Designing a minibinder against pyruvate/ketoisovalerate oxidoreductases common subunit gamma

Target sequence: MPEWNIRFLGIGGQGIVLSSVILAHAAVLDGVNATQTQRYGSEVRGGEVYADVKISDGDIYSPIIDEVDYMIAFAYSTLSKYINTIKDDGTLFIDPDLVQNIPPTTKRIGTVYKIPAARIATELGNNRVANTVMLGAMRAITNIVTEESLLKSLEMHVPKKYLEINKKAYYAGKNFVLSSEEK

Starting binder: RSFPPIPLEDDIVMVITLKANKAEAYLVARKGYEEQAEEVVKETKEIFERYGIKVEIEVEYVD

Here is the predicted structure of the unmutated complex.
């Protein structure tokens, strides 16, 4: 397995850090190495959060990521700032209700997946699981970690009270992308 | 041990190295952000320790 670099972009409260930890730990449960980084910028107080995951079956000598294979964005402001860190032909996941336009970029975006994660989460009865909807979609498309390990990591990192709704959210995201691709 | 320098655009950076049963984390923050850094530490511990994964967090403050 080559090295995969993933960047989650959003605002505080959108589960960006939790999602990155769930993904990174799922990779470790699959038997590969992972690092997670979370960063808070000085130019946008009280808001912007971004988190990175590096996954490799080899040693990881640096957690620092220059360019990413997969970019997941829940806010236009952070996407606008970091979109040029996507690799050419890289894959972008956005919530179209929260990121209504792709900002200008010097990069050739390979594929854009529009996952209405916040809307789906609200329809499930808990808008706080939008990040898990997005994880379900992203995992189903990328296969960078197994479903078994992602669900196990989810169980390890979300409160027991919310485990059932988070499992529903995971499957809602998976089913959304599988239904869309059957067309 | 060494931390990467904080980029000019960042005030707080945390790096987490994950193993199957444990996590090691390093946080570097600019002076003046101690309260925010402590909140990041607290939130990170909650993410891992909820289900018994011990996280060791080292903190450094820089000018």
């Amino acid at each position: 397995m080559p090295e995969w670099n993933i960047r989650f972009l959003g605002i505080g409260g959108q589960g960006i850090v939790l999602s990155s930890v769930i993904l990174a730990h799922a990779a470790v449960l699959d038997g590969v190495n992972a690092t997670q980084t979370q960063r808070y910028g000085s130019e946008v107080r009280g808001g912007e959060v971004y988190a990175d995951v590096k996954i490799s079956d080899g040693d990881i000598y640096s957690p620092i990521i220059d360019e990413v294979d997969y970019m997941i964005a829940f806010a236009y402001s952070t996407l606008s700032k970091y979109i040029n860190t996507i690799k050419d032909d890289g894959t972008l996941f956005i919530d179209p209700d929260l990121v209504q336009n792709i900002p200008p970029t010097t990069k050739r975006i390979g594929t854009v997946y529009k996952i209405p994660a916040a809307r789906i989460a609200t329809e499930l009865g808990n808008n706080r699981v939008a990040n898990t909807v997005m994880l379900g979609a992203m995992r189903a498309i990328t296969n960078i970690v197994t479903e078994e390990s992602l669900l196990k990591s989810l169980e390890m990192h979300v409160p027991k009270k919310y485990l059932e709704i988070n499992k529903k959210a995971y499957y809602a995201g998976k089913n959304f992308v599988l239904s869309s691709e059957e067309k | 041990r060494s931390f990467p320098p904080i980029p000019l655009e960042d005030d707080i950076v945390m790096v987490i190295t994950l193993k199957a049963n444990k996590a090691e984390a390093y946080l570097v923050a600019r002076k003046g952000y101690e309260e925010q850094a402590e909140e990041v530490v607290k939130e990170t511990k909650e993410i891992f320790e909820r289900y018994g994964i011990k996280v060791e967090i080292e903190v450094e403050y820089v000018d």

Every structure and every effect on binding here comes from a computer prediction, not from a measurement.

1. The first candidate changes binder valine 15 to proline, phenylalanine 48 to alanine and isoleucine 53 to leucine. Val15 touches target Pro63, Phe48 meets target Val21 and His157, and Ile53 meets target His25 and Met156. The predicted verdict is an impaired binder, so the starting design stays the parent, meaning the best so far. No reliable complex emerges; proline may distort the strand, and alanine may leave a cavity.

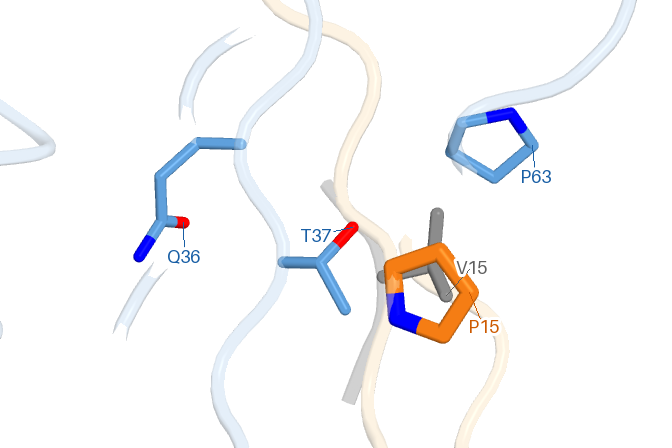
Valine 15 to proline near target Gln36, Thr37 and Pro63, with the old side chain gray, the new one orange and target residues blue. Dashes in these pictures mark polar contacts in a single prediction; the discussion ignores those that don't recur across predictions.

2. Next come proline 4 to tyrosine, methionine 14 to tyrosine and tyrosine 51 to tryptophan. Pro4 has no consistent partner, Met14 pairs backbones with target Gln38, and Tyr51 lies along target Met156 to Lys160. This is likely a poorer binder than the parent, which stays. The model cannot place it confidently, leaving the cause unresolved.

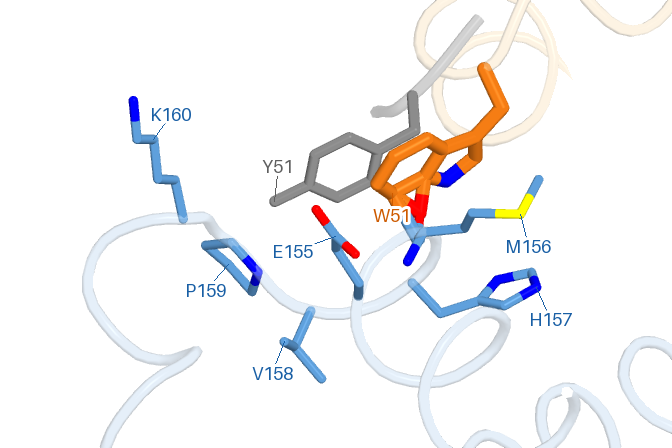
Tyrosine 51 to tryptophan beside target Glu155 to Lys160.

3. Consider methionine 14 to alanine, valine 15 to serine and arginine 50 to alanine. The first two rest against target Gln38 and Pro63, while Arg50 grazes target Pro159. Predicted affinity is lowered, and the candidate is dropped. Its placement is uncertain, perhaps because alanine and serine support a strand less well.

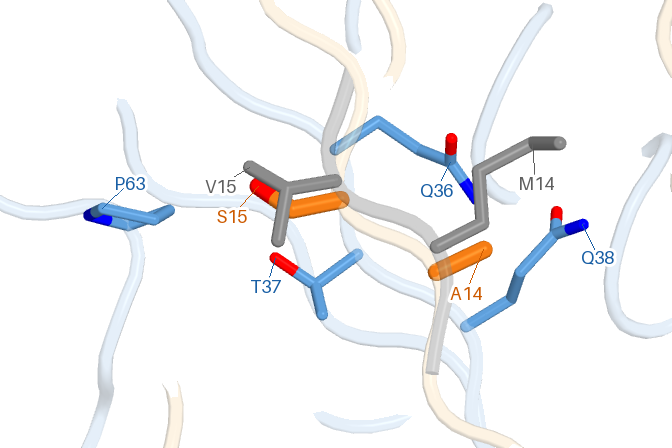
Methionine 14 to alanine and valine 15 to serine near target Gln36 to Gln38 and Pro63.

4. This candidate takes glutamate 9 to alanine, tyrosine 33 to phenylalanine and phenylalanine 48 to leucine. Glu9 makes no lasting contact, Tyr33 brushes target Ser42, and Phe48 sits against target Val21 and His157. It is expected to bind less tightly, so the parent stands. No dependable pose results. Both candidates lacking Phe48 lose ground, suggesting the ring matters, though neither isolates it.

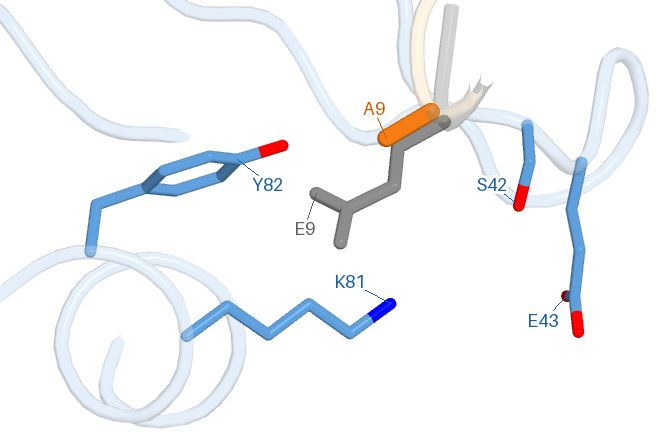
Glutamate 9 to alanine near target Ser42, Glu43, Lys81 and Tyr82.

5. The substitutions are threonine 17 to glutamate, leucine 18 to isoleucine and lysine 19 to histidine. Leu18 contacts target Ala24, while Thr17 skims target Ala34 and Thr35, and Lys19 target His25 and Val28. Modelled in complex, this seems a stronger binder and becomes the parent. Ile18 reaches target Ala24, His25 and Val28, the His19 backbone hydrogen-bonds to His25, and Glu17 has no stable partner. A closer fit against that target helix plausibly explains the gain.

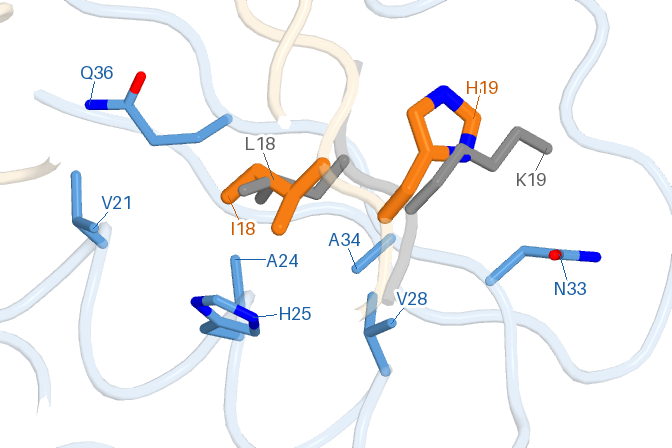
Leucine 18 to isoleucine and lysine 19 to histidine near target Ala24, His25 and Val28.

6. Now take phenylalanine 3 to valine, aspartate 10 to valine and isoleucine 47 to glutamate. Phe3 covers target Thr35 and Ile60 to Pro63, Asp10 forms a salt bridge with target Arg39, and Ile47 nestles against target Leu18, Val21 and His157. The computed verdict is a severely impaired binder, which is discarded. No credible pose appears. Burying a charge against hydrophobic residues is probably costly, although the other substitutions may contribute.

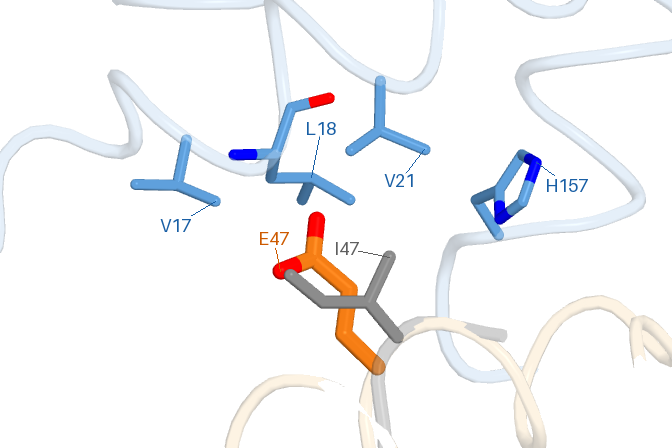
Isoleucine 47 to glutamate, laid onto the parent's pose, near target Val17, Leu18, Val21 and His157.

7. In the binder's helix, glutamine 36 goes to glutamate and valine 40 to isoleucine. Both originals touch target Val44, and Val40 also meets target Tyr40. Predicted binding is on par with the parent, which is kept. Glu36 retains Val44 and Ile40 retains only Tyr40, suggesting some tolerance for similar shapes.

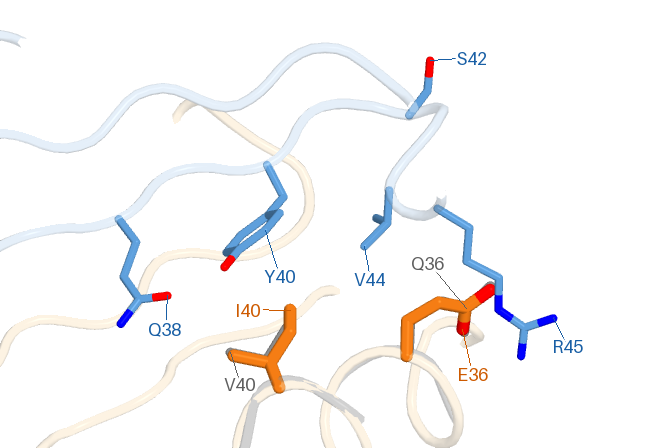
Valine 40 to isoleucine and glutamine 36 to glutamate near target Tyr40, Val44 and Arg45.

8. Consider methionine 14 to glutamate alone, where Met14 pairs backbones with target Gln38 and leans against it. Predicted affinity falls, so methionine stays. Glu14 keeps both interactions and adds a hydrogen bond to Gln38, but binder Phe3 loses target Ser62 and binder Arg50 loses its bond to target His157. The new bond may not repay the cost of taking water away from a carboxylate.

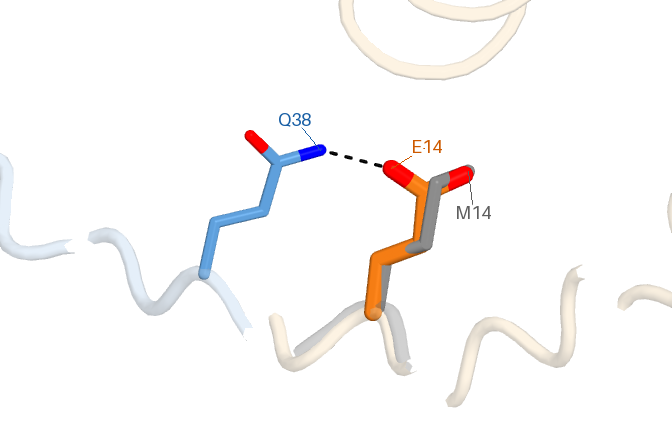
Methionine 14 to glutamate beside target Gln38.

9. Here aspartate 11 goes to phenylalanine, methionine 14 to serine and tyrosine 51 to leucine. Asp11 hydrogen-bonds to the backbone of target Tyr40 and Ser42, Met14 pairs with target Gln38, and Tyr51 touches target Met156 in this parent. The candidate is expected to bind less tightly and is set aside. Backbone pairing survives and Leu51 meets target His25, Met156 and His157, but Phe11 lacks the Ser42 bond and binder Phe3 loses target Thr35, Ile60 and Tyr61. Either loss could matter.

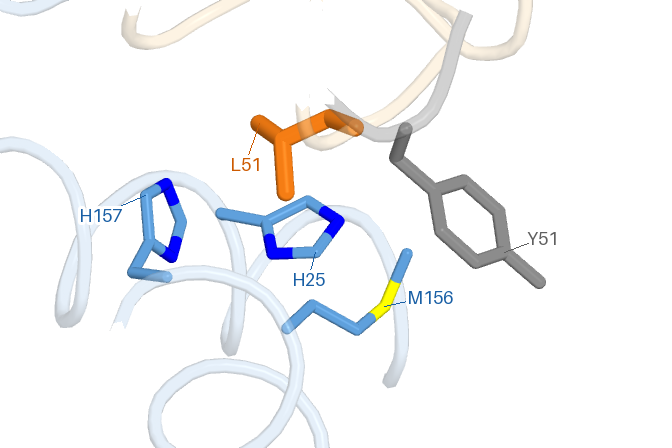
Tyrosine 51 to leucine, with the old binder laid onto the new pose, near target His25, Met156 and His157.

10. The next pair is phenylalanine 3 to tryptophan and valine 13 to isoleucine. Phe3 lies across target Thr35 and Ile60 to Pro63, and Val13 against target Arg39. As modelled, this appears a stronger binder and is carried forward. Trp3 keeps only Thr35 and Pro63, Ile13 adds target Thr37, and binder Ile18 pairs backbones with target Ala34. Better strand contact may be responsible, but neither substitution is tested alone.

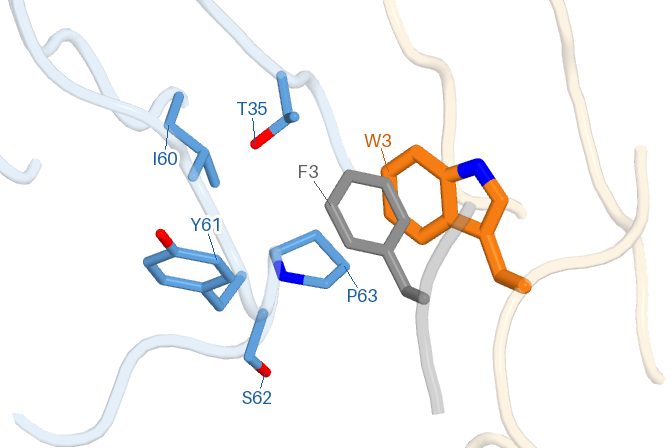
Phenylalanine 3 to tryptophan near target Thr35 and Ile60 to Pro63.

11. Histidine 19 to serine alters a binder loop residue whose backbone bonds to target His25. The predicted verdict is an impaired binder, so histidine remains. Ser19 only grazes target His25 and Val28, and binder Ile18 loses its pairing with target Ala34. The histidine side chain may help position the neighbouring backbone.

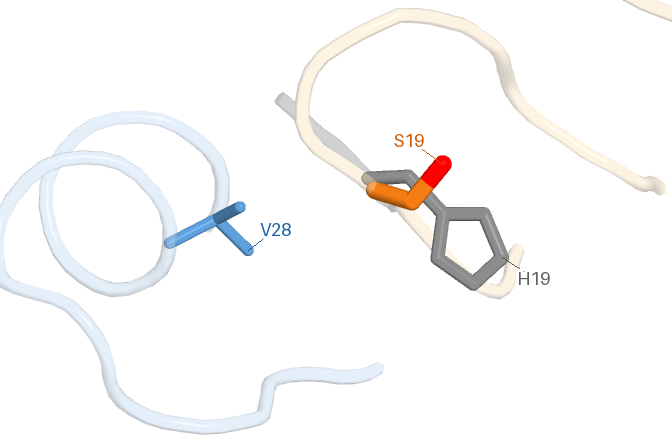
Histidine 19 to serine near target Val28.

12. Tyrosine 51 to asparagine replaces a residue that lies along target Met156 to Lys160 and bonds to the backbone of Val158 and Lys160. This is predicted to be a far better binder and becomes the parent. Asn51 hydrogen-bonds to the backbone of target Glu155, Met156 and Val158 while touching Met156 and Lys160. A target helix ends here, and the short amide probably caps its exposed backbone groups better than tyrosine can.

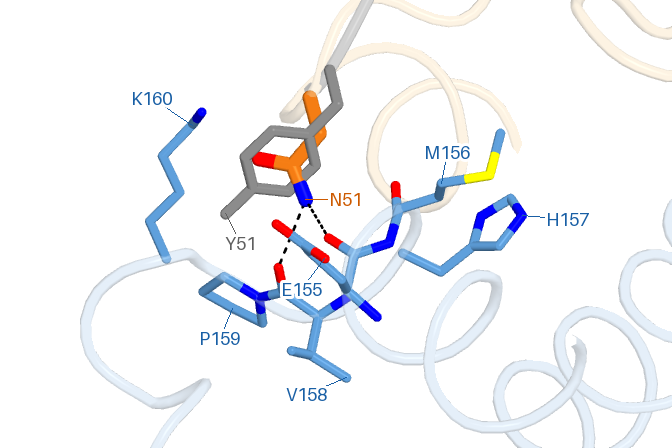
Tyrosine 51 to asparagine beside target Glu155 to Lys160.

13. Consider aspartate 10 to tyrosine, isoleucine 16 to valine and arginine 50 to phenylalanine. Asp10 contacts target Arg39 and Tyr50, Ile16 pairs with target Gln36, and Arg50 bonds to the target His157 backbone while touching Val158 and Pro159. Computed affinity is lowered, leaving the parent in place. Tyr10 and Val16 keep the same partners, but Phe50 retains only Pro159. Losing arginine's hydrogen bond is one plausible cause.

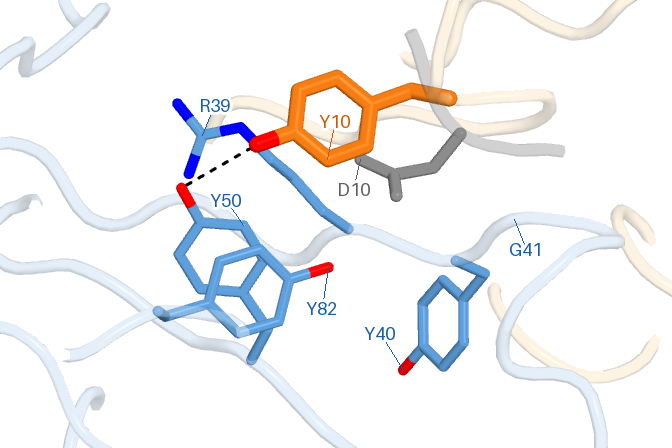
Aspartate 10 to tyrosine near target Arg39, Tyr50 and Tyr82.

14. Isoleucine 16 to leucine changes a strand residue that pairs with and rests on target Gln36. The candidate is expected to bind about as well as the parent, which is retained. Leu16 preserves both interactions, so side-chain branching seems unimportant here.

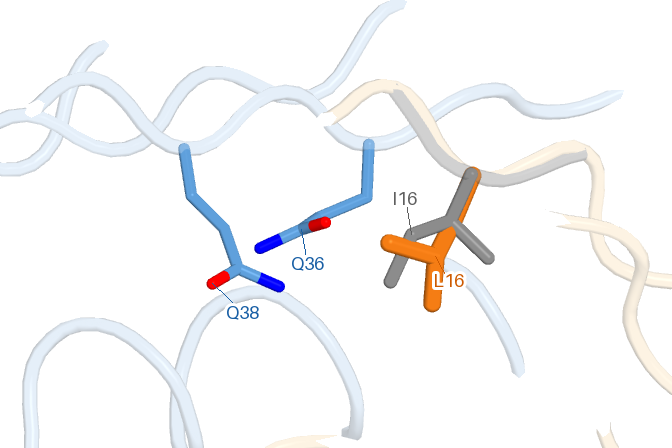
Isoleucine 16 to leucine near target Gln36 and Gln38.

15. This candidate combines aspartate 10 to glycine, aspartate 11 to glutamate and isoleucine 16 to threonine. Asp10 meets target Arg39 and Tyr50, Asp11 target Tyr40 to Ser42, and Ile16 target Gln36. The modelled complex suggests a stronger binder, which becomes the parent. Gly10 pairs backbones with Ser42, Glu11 forms a salt bridge with Arg39, and Thr16 adds a side-chain hydrogen bond to Gln36. Glycine's flexibility may let the loop resettle, though the credit cannot be divided.

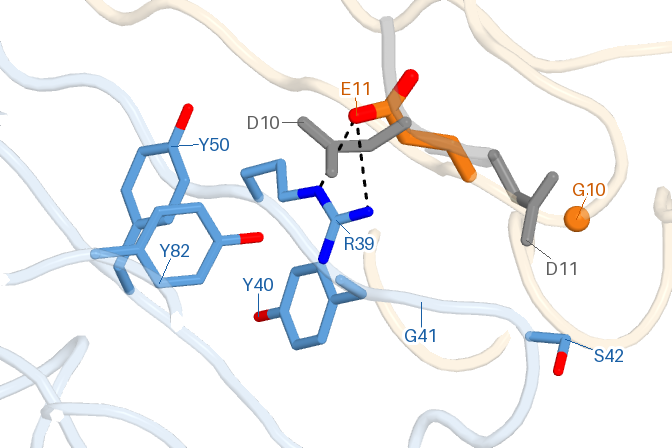
Aspartate 10 to glycine and aspartate 11 to glutamate near target Arg39 to Ser42 and Tyr50.

16. Take tryptophan 3 to glutamine, threonine 16 to asparagine and isoleucine 47 to tryptophan. Trp3 covers target Pro63 and Ile64, Thr16 bonds to target Gln36, and Ile47 fits against target Val17, Leu18 and Val21, its backbone bonding to His157. The predicted verdict is a greatly impaired binder, and the parent stands. Asn16 adds a bond to target Gln38, but Gln3 hardly reaches Pro63 and Trp47 keeps only Val17. Lost hydrophobic packing is the likely cost.

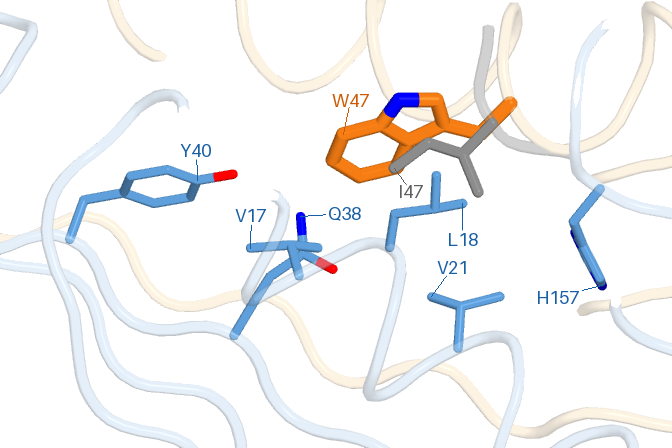
Isoleucine 47 to tryptophan near target Val17, Leu18, Val21 and His157.

The best design is candidate 15, which also inherits the substitutions of candidates 5, 10 and 12. It has a confidently modelled interface and is predicted to bind far better than the start.

Final binder: RSWPPIPLEGEIIMVTEIHANKAEAYLVARKGYEEQAEEVVKETKEIFERNGIKVEIEVEYVD

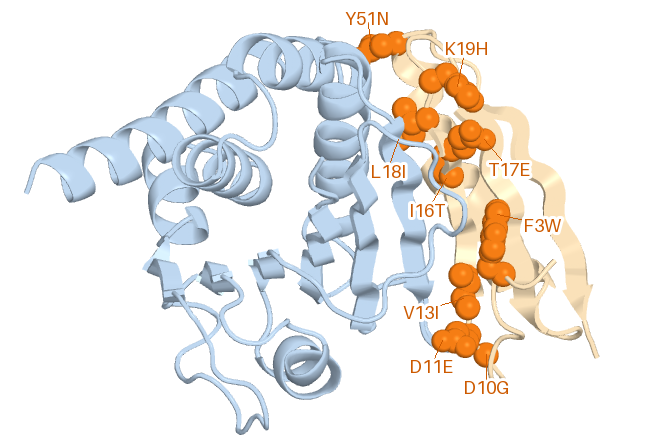
The whole final complex, with the target pale blue, the binder pale orange and side chains that differ from the start as orange spheres.

The predictions favor a binder strand whose positions 12, 14 and 16 pair with target Tyr40, Gln38 and Gln36. Methionine beats glutamate at 14, while 16 accommodates isoleucine, leucine or threonine. Flanking that strand, they favor Gly10 with Glu11 near target Arg39, and Ile18 with His19 against target His25, though only His19 is tested alone.

On the binder's helix, the clearest preference is asparagine at 51, bonding to the target backbone around Glu155 to Val158. Hydrophobic Ile47 and Phe48 against target Val21, Arg50 beside target His157, and an aromatic ring at loop position 3 over target Pro63 also look worth keeping. The predictions argue against serine at 19 and, less certainly because they come in combinations, against proline within the strand, charge or extra bulk at 47, and smaller side chains at 48.